The starting design was an antibody Fv set against the bacterial cation transport regulator ChaB, over a short loop and the helices on either side. All structures and binding outcomes here were predicted by computation, and none was measured.

ChaB: MAFQSVDHLPQDAKELPEGAQQIFMTAFNSAESDGLSESGAMQVAWSSVTAEYERSESGEWKHKPDAKADRGPLGSMQSS

Starting design: VH: EVQLVQSGAEVKKPGASVKVSCKASGYTLRGSVIHWVRQAPGQGLEWIGYIIPKYGLTTYRRKFQGRVTMTADTSTSTVYMELSSLRSEDTAVYYCARERRGGDHFAYWGQGTLVTVSS VL: DVQVTQSPSSLSASVGDRVTITCRSSQSIKNLKGNDLLSWYLHKPGKAPQLLIYEASNRASGVPDRFSGSGSGTDFTLTISSLQPEDFATYYCQQLSNSTFTFGQGTKVEIK

Predicted starting complex, target first:
């Protein structure tokens, strides 16, 4: 059913920064618990990641610029 | 148990758009993935794309990207597929289908909607 | 995209015959759990497709036991052990991996 740890994530998700890996796993597991198929849960997980992270032209993942001066529940975001 | 009921047949001219509805009964759209599949006369089944109604997330087969839009109204348990810039080769029966809970397979199918595109 | 190819395109058989239809994918279609994401459908004109087999070998609810699926990896088979008059139809395999949902070309089964 669910991923037990970030070490079990798919290979392309393992390339994510640690914070993004956690977002991916949490969103995937929640969507599968909701009854979504693996493909649907995968799309939800990636959508959750790309809401906060972006892939640069070099292929590096980094946090999106913060549109607000203060970030809500994730107040430890490092890039903007 | 699960029923998917589609809107009625449509006749359209080339260049127009069509919007087909698919209403789920017997359950909510929460936790569902709704696919659209078509079959043109004399042809096989062709997957178009899907929508995840809870999240409003869509995926379209590349062939249809730019011409298809899928939406959902969770308050009425209805999903829609709109296909624009219609051509004669878009004449087909259009089906909605729902994945079984916890699976990827299309366990539940609507009755189909014939869309005819002619001058 | 993962491509799937059915064989044969059509066949003729008599009631009571054993019928075998093959489906080959261009690459492995396993999900994260290791299950082969291959489905088989029966489709008759004027009706919605009917799911027969999912995950290569599991019979859908209400499907007679004369229908069976087998195979793994890239090579899959649908078998009808004893063809009945109601089984003349077109059969489709479908792969469901990698967020793509590709149908085979179809196999028309005609009763002699």
């Amino acid at each position: 059913m669910a991923f037990q740890s970030v070490d079990h994530l798919p290979q392309d998700a393992k390339e994510l920064p640690e914070g993004a890996q956690q977002i991916f796993m949490t969103a995937f597991n929640s969507a599968e618990s909701d009854g979504l198929s693996e493909s649907g849960a995968m799309q939800v997980a990636w959508s959750s990641v790309t809401a906060e992270y972006e892939r640069s032209e070099s292929g590096e993942w980094k946090h999106k610029p913060d549109a607000k001066a203060d970030r809500g529940p994730l107040g430890s975001m490092q890039s903007s | 148990e699960v029923q998917l009921v589609q809107s009625g047949a449509e006749v359209k001219k080339p260049g127009a758009s069509v919007k087909v509805s698919c209403k789920a009964s017997g359950y909510t759209l929460r936790g569902s993935v709704i696919h659209w599949v078509r079959q043109a006369p004399g042809q096989g089944l062709e997957w178009i794309g899907y929508i995840i109604p809870k999240y409003g997330l869509t995926t379209y087969r590349r062939k249809f990207q730019g011409r298809v839009t899928m939406t959902a109204d969770t308050s009425t348990s209805t999903v829609y597929m709109e296909l624009s810039s219609l051509r004669s080769e878009d004449t087909a029966v259009y089906y909605c289908a729902r994945e079984r809970r916890g699976g990827d397979h299309f366990a539940y199918w609507g009755q189909g909607t014939l869309v005819t595109v002619s001058s | 995209d993962v491509q799937v190819t059915q064989s044969p395109s059509s066949l003729s058989a008599s009631v009571g015959d054993r019928v075998t239809i093959t489906c080959r994918s261009s690459q492995s279609i396993k999900n994260l759990k290791g299950n082969d994401l291959l489905s088989w459908y029966l489709h008759k004109p004027g009706k919605a497709p009917q799911l027969l087999i999912y995950e290569a070998s599991n019979r859908a609810s209400g499907v007679p036991d004369r229908f069976s699926g087998s195979g793994s990896g890239t090579d899959f088979t649908l078998t009808i052990s004893s063809l009945q008059p109601e089984d003349f139809a077109t059969y489709y395999c479908q792969q469901l991996s990698n967020s793509t949902f590709t149908f085979g070309q179809g196999t028309k089964v005609e009763i002699k």

Binder residues are marked HC (heavy chain) or LC (light chain) and numbered sequentially along each chain; unmarked residues are ChaB's. CDR-H2 covered L36, G40, Q43 and V44, while CDR-H3 hydrogen-bonded to D34, G35 and S37. CDR-L1 rested on E38 and on M1, F3 and P10.

## Design 1

HC V33->I enlarged a CDR-H1 residue that only grazed L36 and S37. The design outperformed the start in silico and became the template, the base for further edits. Isoleucine packed against L36, its extra carbon probably closing a hydrophobic gap.

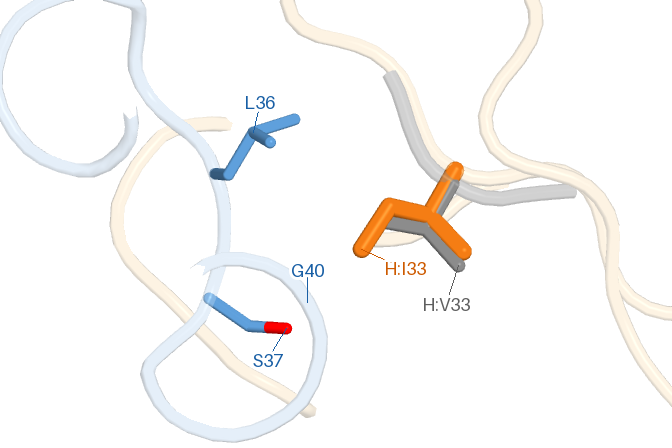
HC V33->I near L36, S37 and G40, with the old side chain gray, the new one orange and ChaB residues blue. Dashes in these pictures mark polar contacts in a single prediction; a bond that most other predictions lack is treated as absent in the text.

## Design 2

In HC S32->A + HC G102->K, the serine had brushed L36, and the CDR-H3 glycine had shared a backbone hydrogen bond with G35. The result was level with the template, which was retained. Alanine remained marginal, while lysine kept the bond and added packing on G35 to no evident benefit.

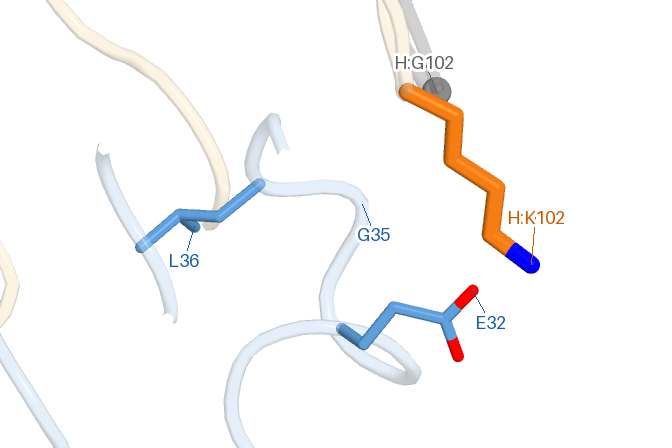
HC G102->K beside E32, G35 and L36.

## Design 3

HC D104->E + LC S99->N lengthened residues hydrogen-bonded to S37 and S39, respectively. This pair underperformed in silico. Both bonds disappeared, as did the one between HC G102 and G35, despite new contacts from HC E99 and HC R101. Short side chains may fit these serines better.

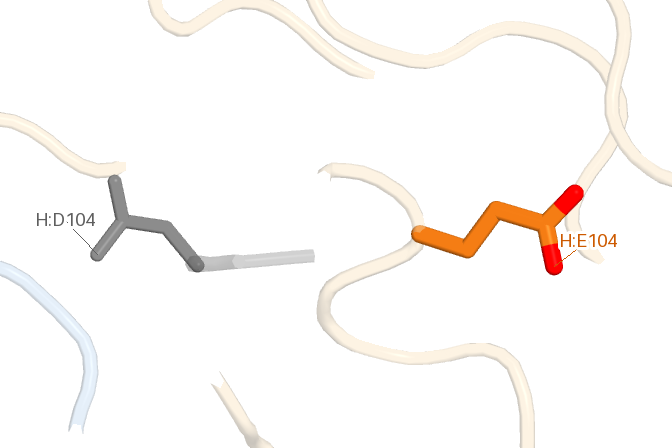
HC D104->E, with the old binder laid onto the new pose.

## Design 4

The edits were HC Y50->A + HC R101->A + LC L32->D + LC S99->D. In that order, the old residues had engaged Q43, the S33 backbone and G35, F3 and E38, and S39. The design underperformed by a wide margin. All four sites kept faint contact at most, plausibly because the alanines lacked reach and aspartate suited the hydrophobic F3 poorly.

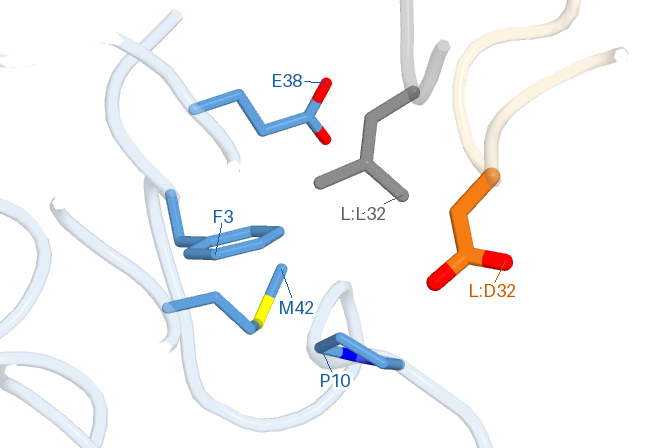
LC L32->D with F3, P10, E38 and M42.

## Design 5

HC S32->R + HC Y50->R + HC I52->K + LC S99->D introduced four charges. HC S32 had skimmed L36, HC Y50 had bonded to Q43, HC I52 had covered L36 and G40, and LC S99 had bonded to S39. It heavily underperformed the template, and no reliable pose emerged. Burying lysine against L36 may have contributed, but no edit was isolated.

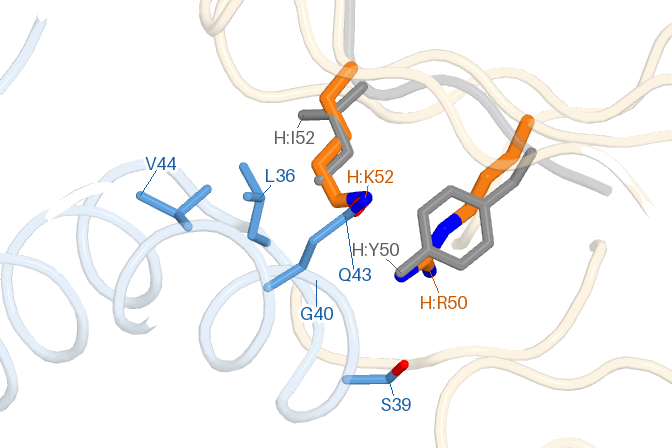
HC I52->K + HC Y50->R near L36, G40 and Q43.

## Design 6

HC R30->H + HC E99->Q + HC R101->S + LC K33->L replaced four charged residues. They had supplied a salt bridge to D34, hydrogen bonds to S37 and the S33 backbone, and packing on G35 and M1. In silico, the combination greatly underperformed. The binder could not be placed with confidence, perhaps because several polar anchors changed together.

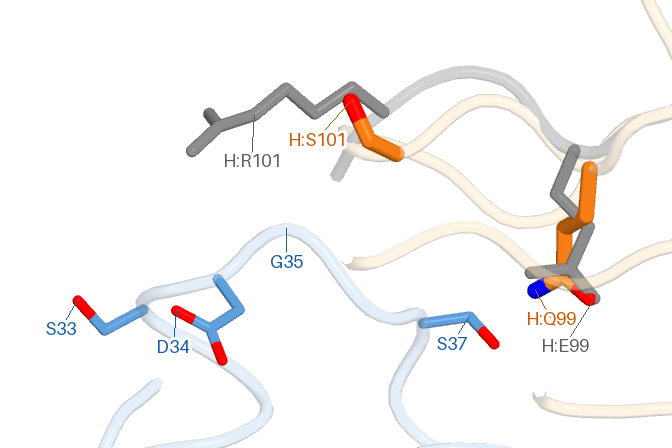
HC R101->S + HC E99->Q laid onto the template's pose, near S33, D34, G35 and S37.

## Design 7

HC G102->K alone replaced the glycine bonded to the G35 backbone. It underperformed the template. Lysine found no lasting contact and HC D104 stopped packing on S37, although other residues gained contacts. The same edit had kept the G35 bond in design 2, so its effect seemed to depend on context.

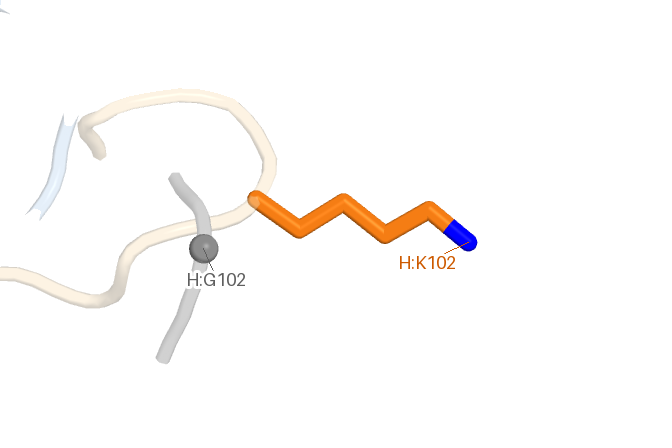
HC G102->K, with the old binder superimposed on the new pose.

## Design 8

HC Y55->R + HC R101->K changed a CDR-H2 tyrosine lying on L36 and V44 and an arginine bonded to the S33 backbone. The pair underperformed severely. HC R55 reached A31 and V44 and formed a salt bridge with D34, but left L36; HC K101 kept only G35 packing. HC Y50 and HC T58 lost their bonds to Q43, suggesting that CDR-H2 sat less well without the ring.

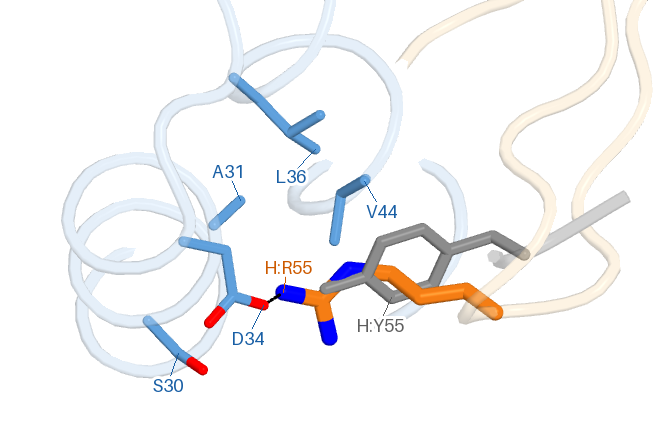
HC Y55->R among A31, D34, L36 and V44.

## Design 9

In HC Y55->P + HC L57->I + LC L32->V + LC S99->P, the old HC residues had covered L36, Q43, V44 and S47, and the LC residues had met F3, E38 and S39. This design also greatly underperformed. Its pose was too uncertain to read, though the prolines may have distorted their loops.

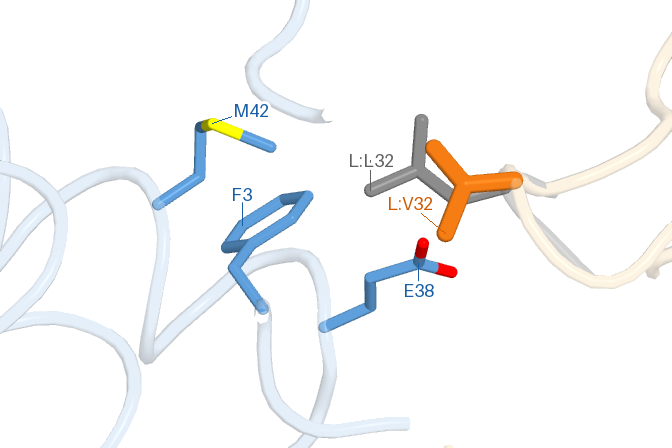
LC L32->V laid onto the template's pose, near F3, E38 and M42.

## Design 10

HC Y50->F + HC G102->N + LC L32->R + LC S99->D altered residues hydrogen-bonded to Q43, G35, E38 and S39, respectively. The template outperformed it in silico. The G35 and S39 bonds survived, and LC R32 traded the E38 bond for one to the M1 backbone. Phenylalanine still lay against Q43 but lacked the hydroxyl to bond with it, one possible cost.

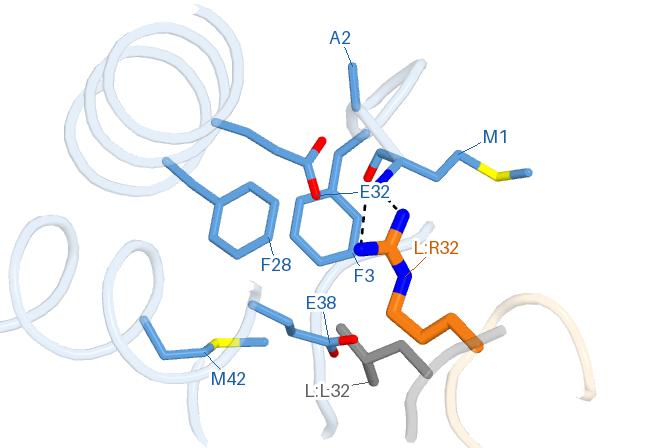
LC L32->R with M1, F3, E38 and M42.

## Design 11

HC G103->E put an acid at a CDR-H3 position in slight contact with S37. The design matched the template and was not carried forward. Glutamate stayed at the fringe, and new hydrogen bonds from HC D104 to S39 brought no net advantage.

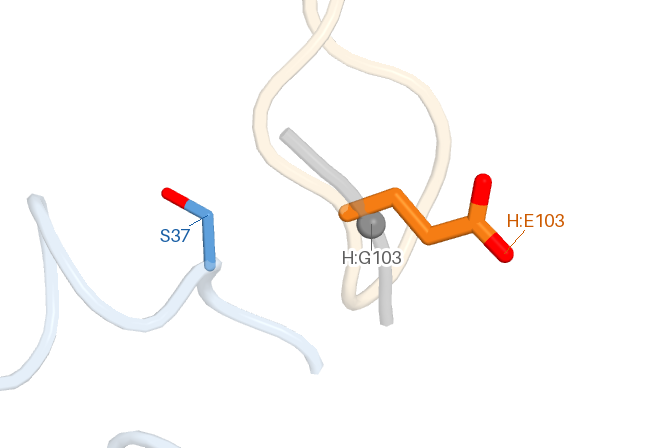
HC G103->E beside S37.

## Design 12

The edits were HC T28->S + HC K54->H + HC G102->K + HC G103->E. The threonine had made no stable contact, the lysine had paired with D34, and the glycines had bonded to G35 and grazed S37. Together these outperformed the template in silico, and all four were kept.

HC K102 held the G35 bond and gained a salt bridge to E32, while HC H54 scarcely met D34. HC Y55 added packing on A31, and LC L32 on P10. The accompanying edits may have oriented HC K102, since that lysine had not helped in designs 2 or 7.

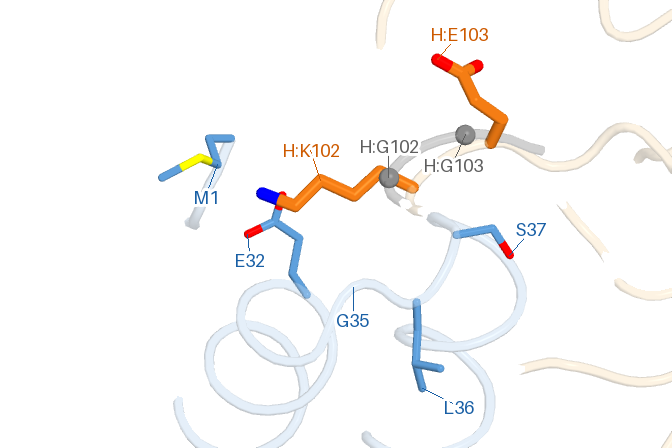
HC G102->K + HC G103->E near E32, G35 and S37.

## Design 13

HC R30->S + HC Y55->K replaced two partners of D34: a salt-bridging arginine and a hydrogen-bonding tyrosine that also covered A31, L36 and V44. The new template far outperformed this design. The pose moved, serine lost contact, and lysine only skimmed D34 and V44. As in design 8, a positive charge seemed a poor substitute for the ring.

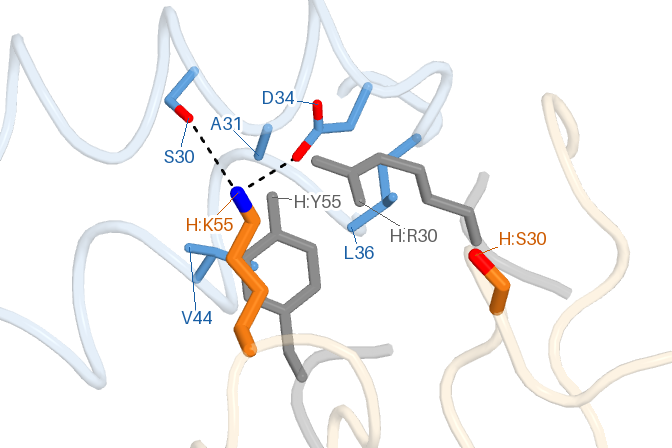
HC Y55->K + HC R30->S with A31, D34, L36 and V44.

## Design 14

HC R30->T changed just the CDR-H1 arginine paired with D34. It underperformed in silico. Threonine hardly reached D34, and the bridge from HC K102 to E32 also vanished. Length and positive charge probably both mattered beside this acidic stretch.

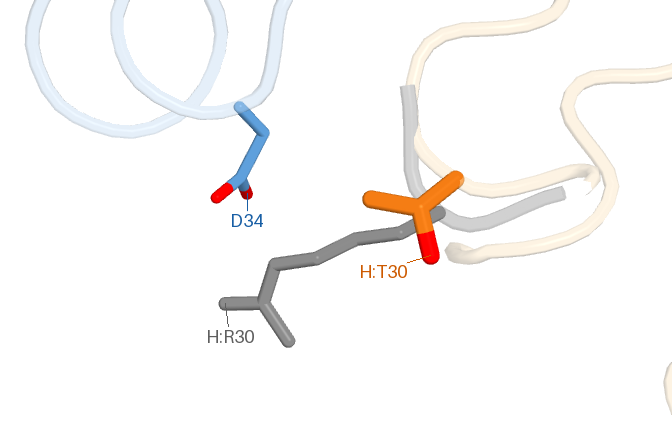
HC R30->T beside D34.

## Design 15

In HC R30->N + HC I52->N + HC R101->D + LC L32->H, both arginines had engaged D34. The isoleucine had covered L36, G40 and Q43, and the leucine F3, P10, E38 and M42. The design underperformed sharply.

In a shifted pose, HC N30 and HC D101 lost contact, HC N52 made little, and LC H32 settled on M1, F3 and F28. New CDR-H2 hydrogen bonds apparently could not offset reduced packing on L36 and the loss of positive charge near D34.

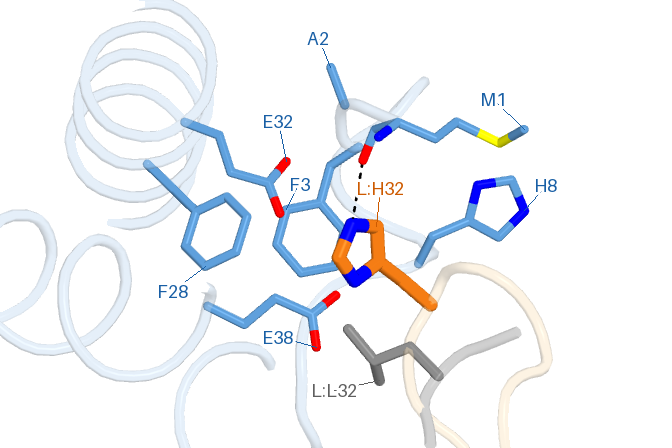
LC L32->H near M1, F3, F28 and E38.

## Design 16

LC I29->A + LC T100->L changed CDR-L1 and CDR-L3 residues with no persistent ChaB contact. The pair outperformed the template in silico and was kept. Neither new residue made steady contact either. HC D104 gained a bond to the S39 backbone, while HC I52 stopped packing on Q43 and LC L32 on P10. These contacts did not clearly explain the gain.

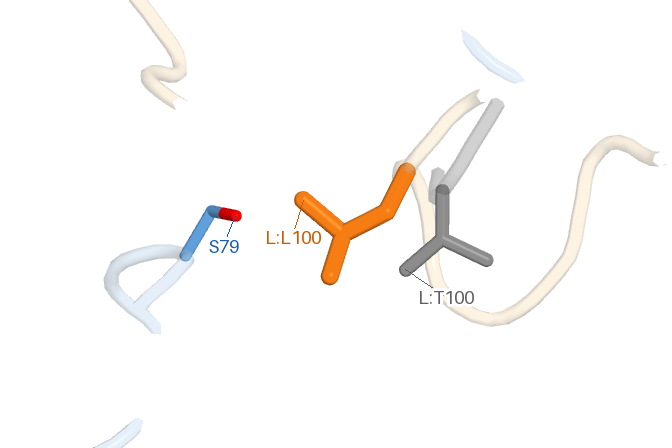
LC T100->L with S79.

## What the predictions favored

Design 16 was the best overall and far outperformed the start in silico. It carried HC T28->S + HC V33->I + HC K54->H + HC G102->K + HC G103->E + LC I29->A + LC T100->L.

Final design: VH: EVQLVQSGAEVKKPGASVKVSCKASGYSLRGSIIHWVRQAPGQGLEWIGYIIPHYGLTTYRRKFQGRVTMTADTSTSTVYMELSSLRSEDTAVYYCARERRKEDHFAYWGQGTLVTVSS VL: DVQVTQSPSSLSASVGDRVTITCRSSQSAKNLKGNDLLSWYLHKPGKAPQLLIYEASNRASGVPDRFSGSGSGTDFTLTISSLQPEDFATYYCQQLSNSLFTFGQGTKVEIK

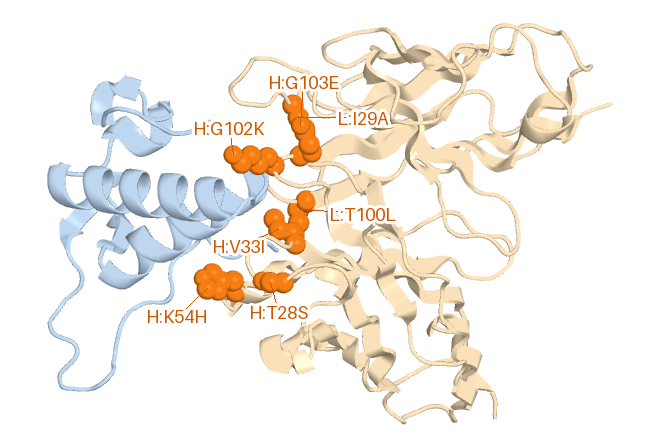
The final complex, with ChaB pale blue, the binder pale orange and side chains changed from the start as orange spheres.

The confidently modelled final interface centered on hydrophobic cover for L36, G40 and V44, shared among HC I33, HC I52, HC L57 and the ring of HC Y55. LC L32 covered a second patch around F3 and M42. At the acidic edge, the predictions favored long positive side chains: HC R30 at D34, HC R101 along the nearby backbone and, only with accompanying edits, HC K102 at E32. Hydroxyls on HC Y50 and HC T59 suited Q43, while the acids HC E99 and HC D104 held S37, the latter also S39.

The predictions disfavored shortening HC R30 and adding HC K102 alone. Designs also fared worse when they put charged or polar residues at HC I52 or LC L32, removed either CDR-H2 tyrosine at the interface, or lengthened HC D104, although those cautions rested on combined edits.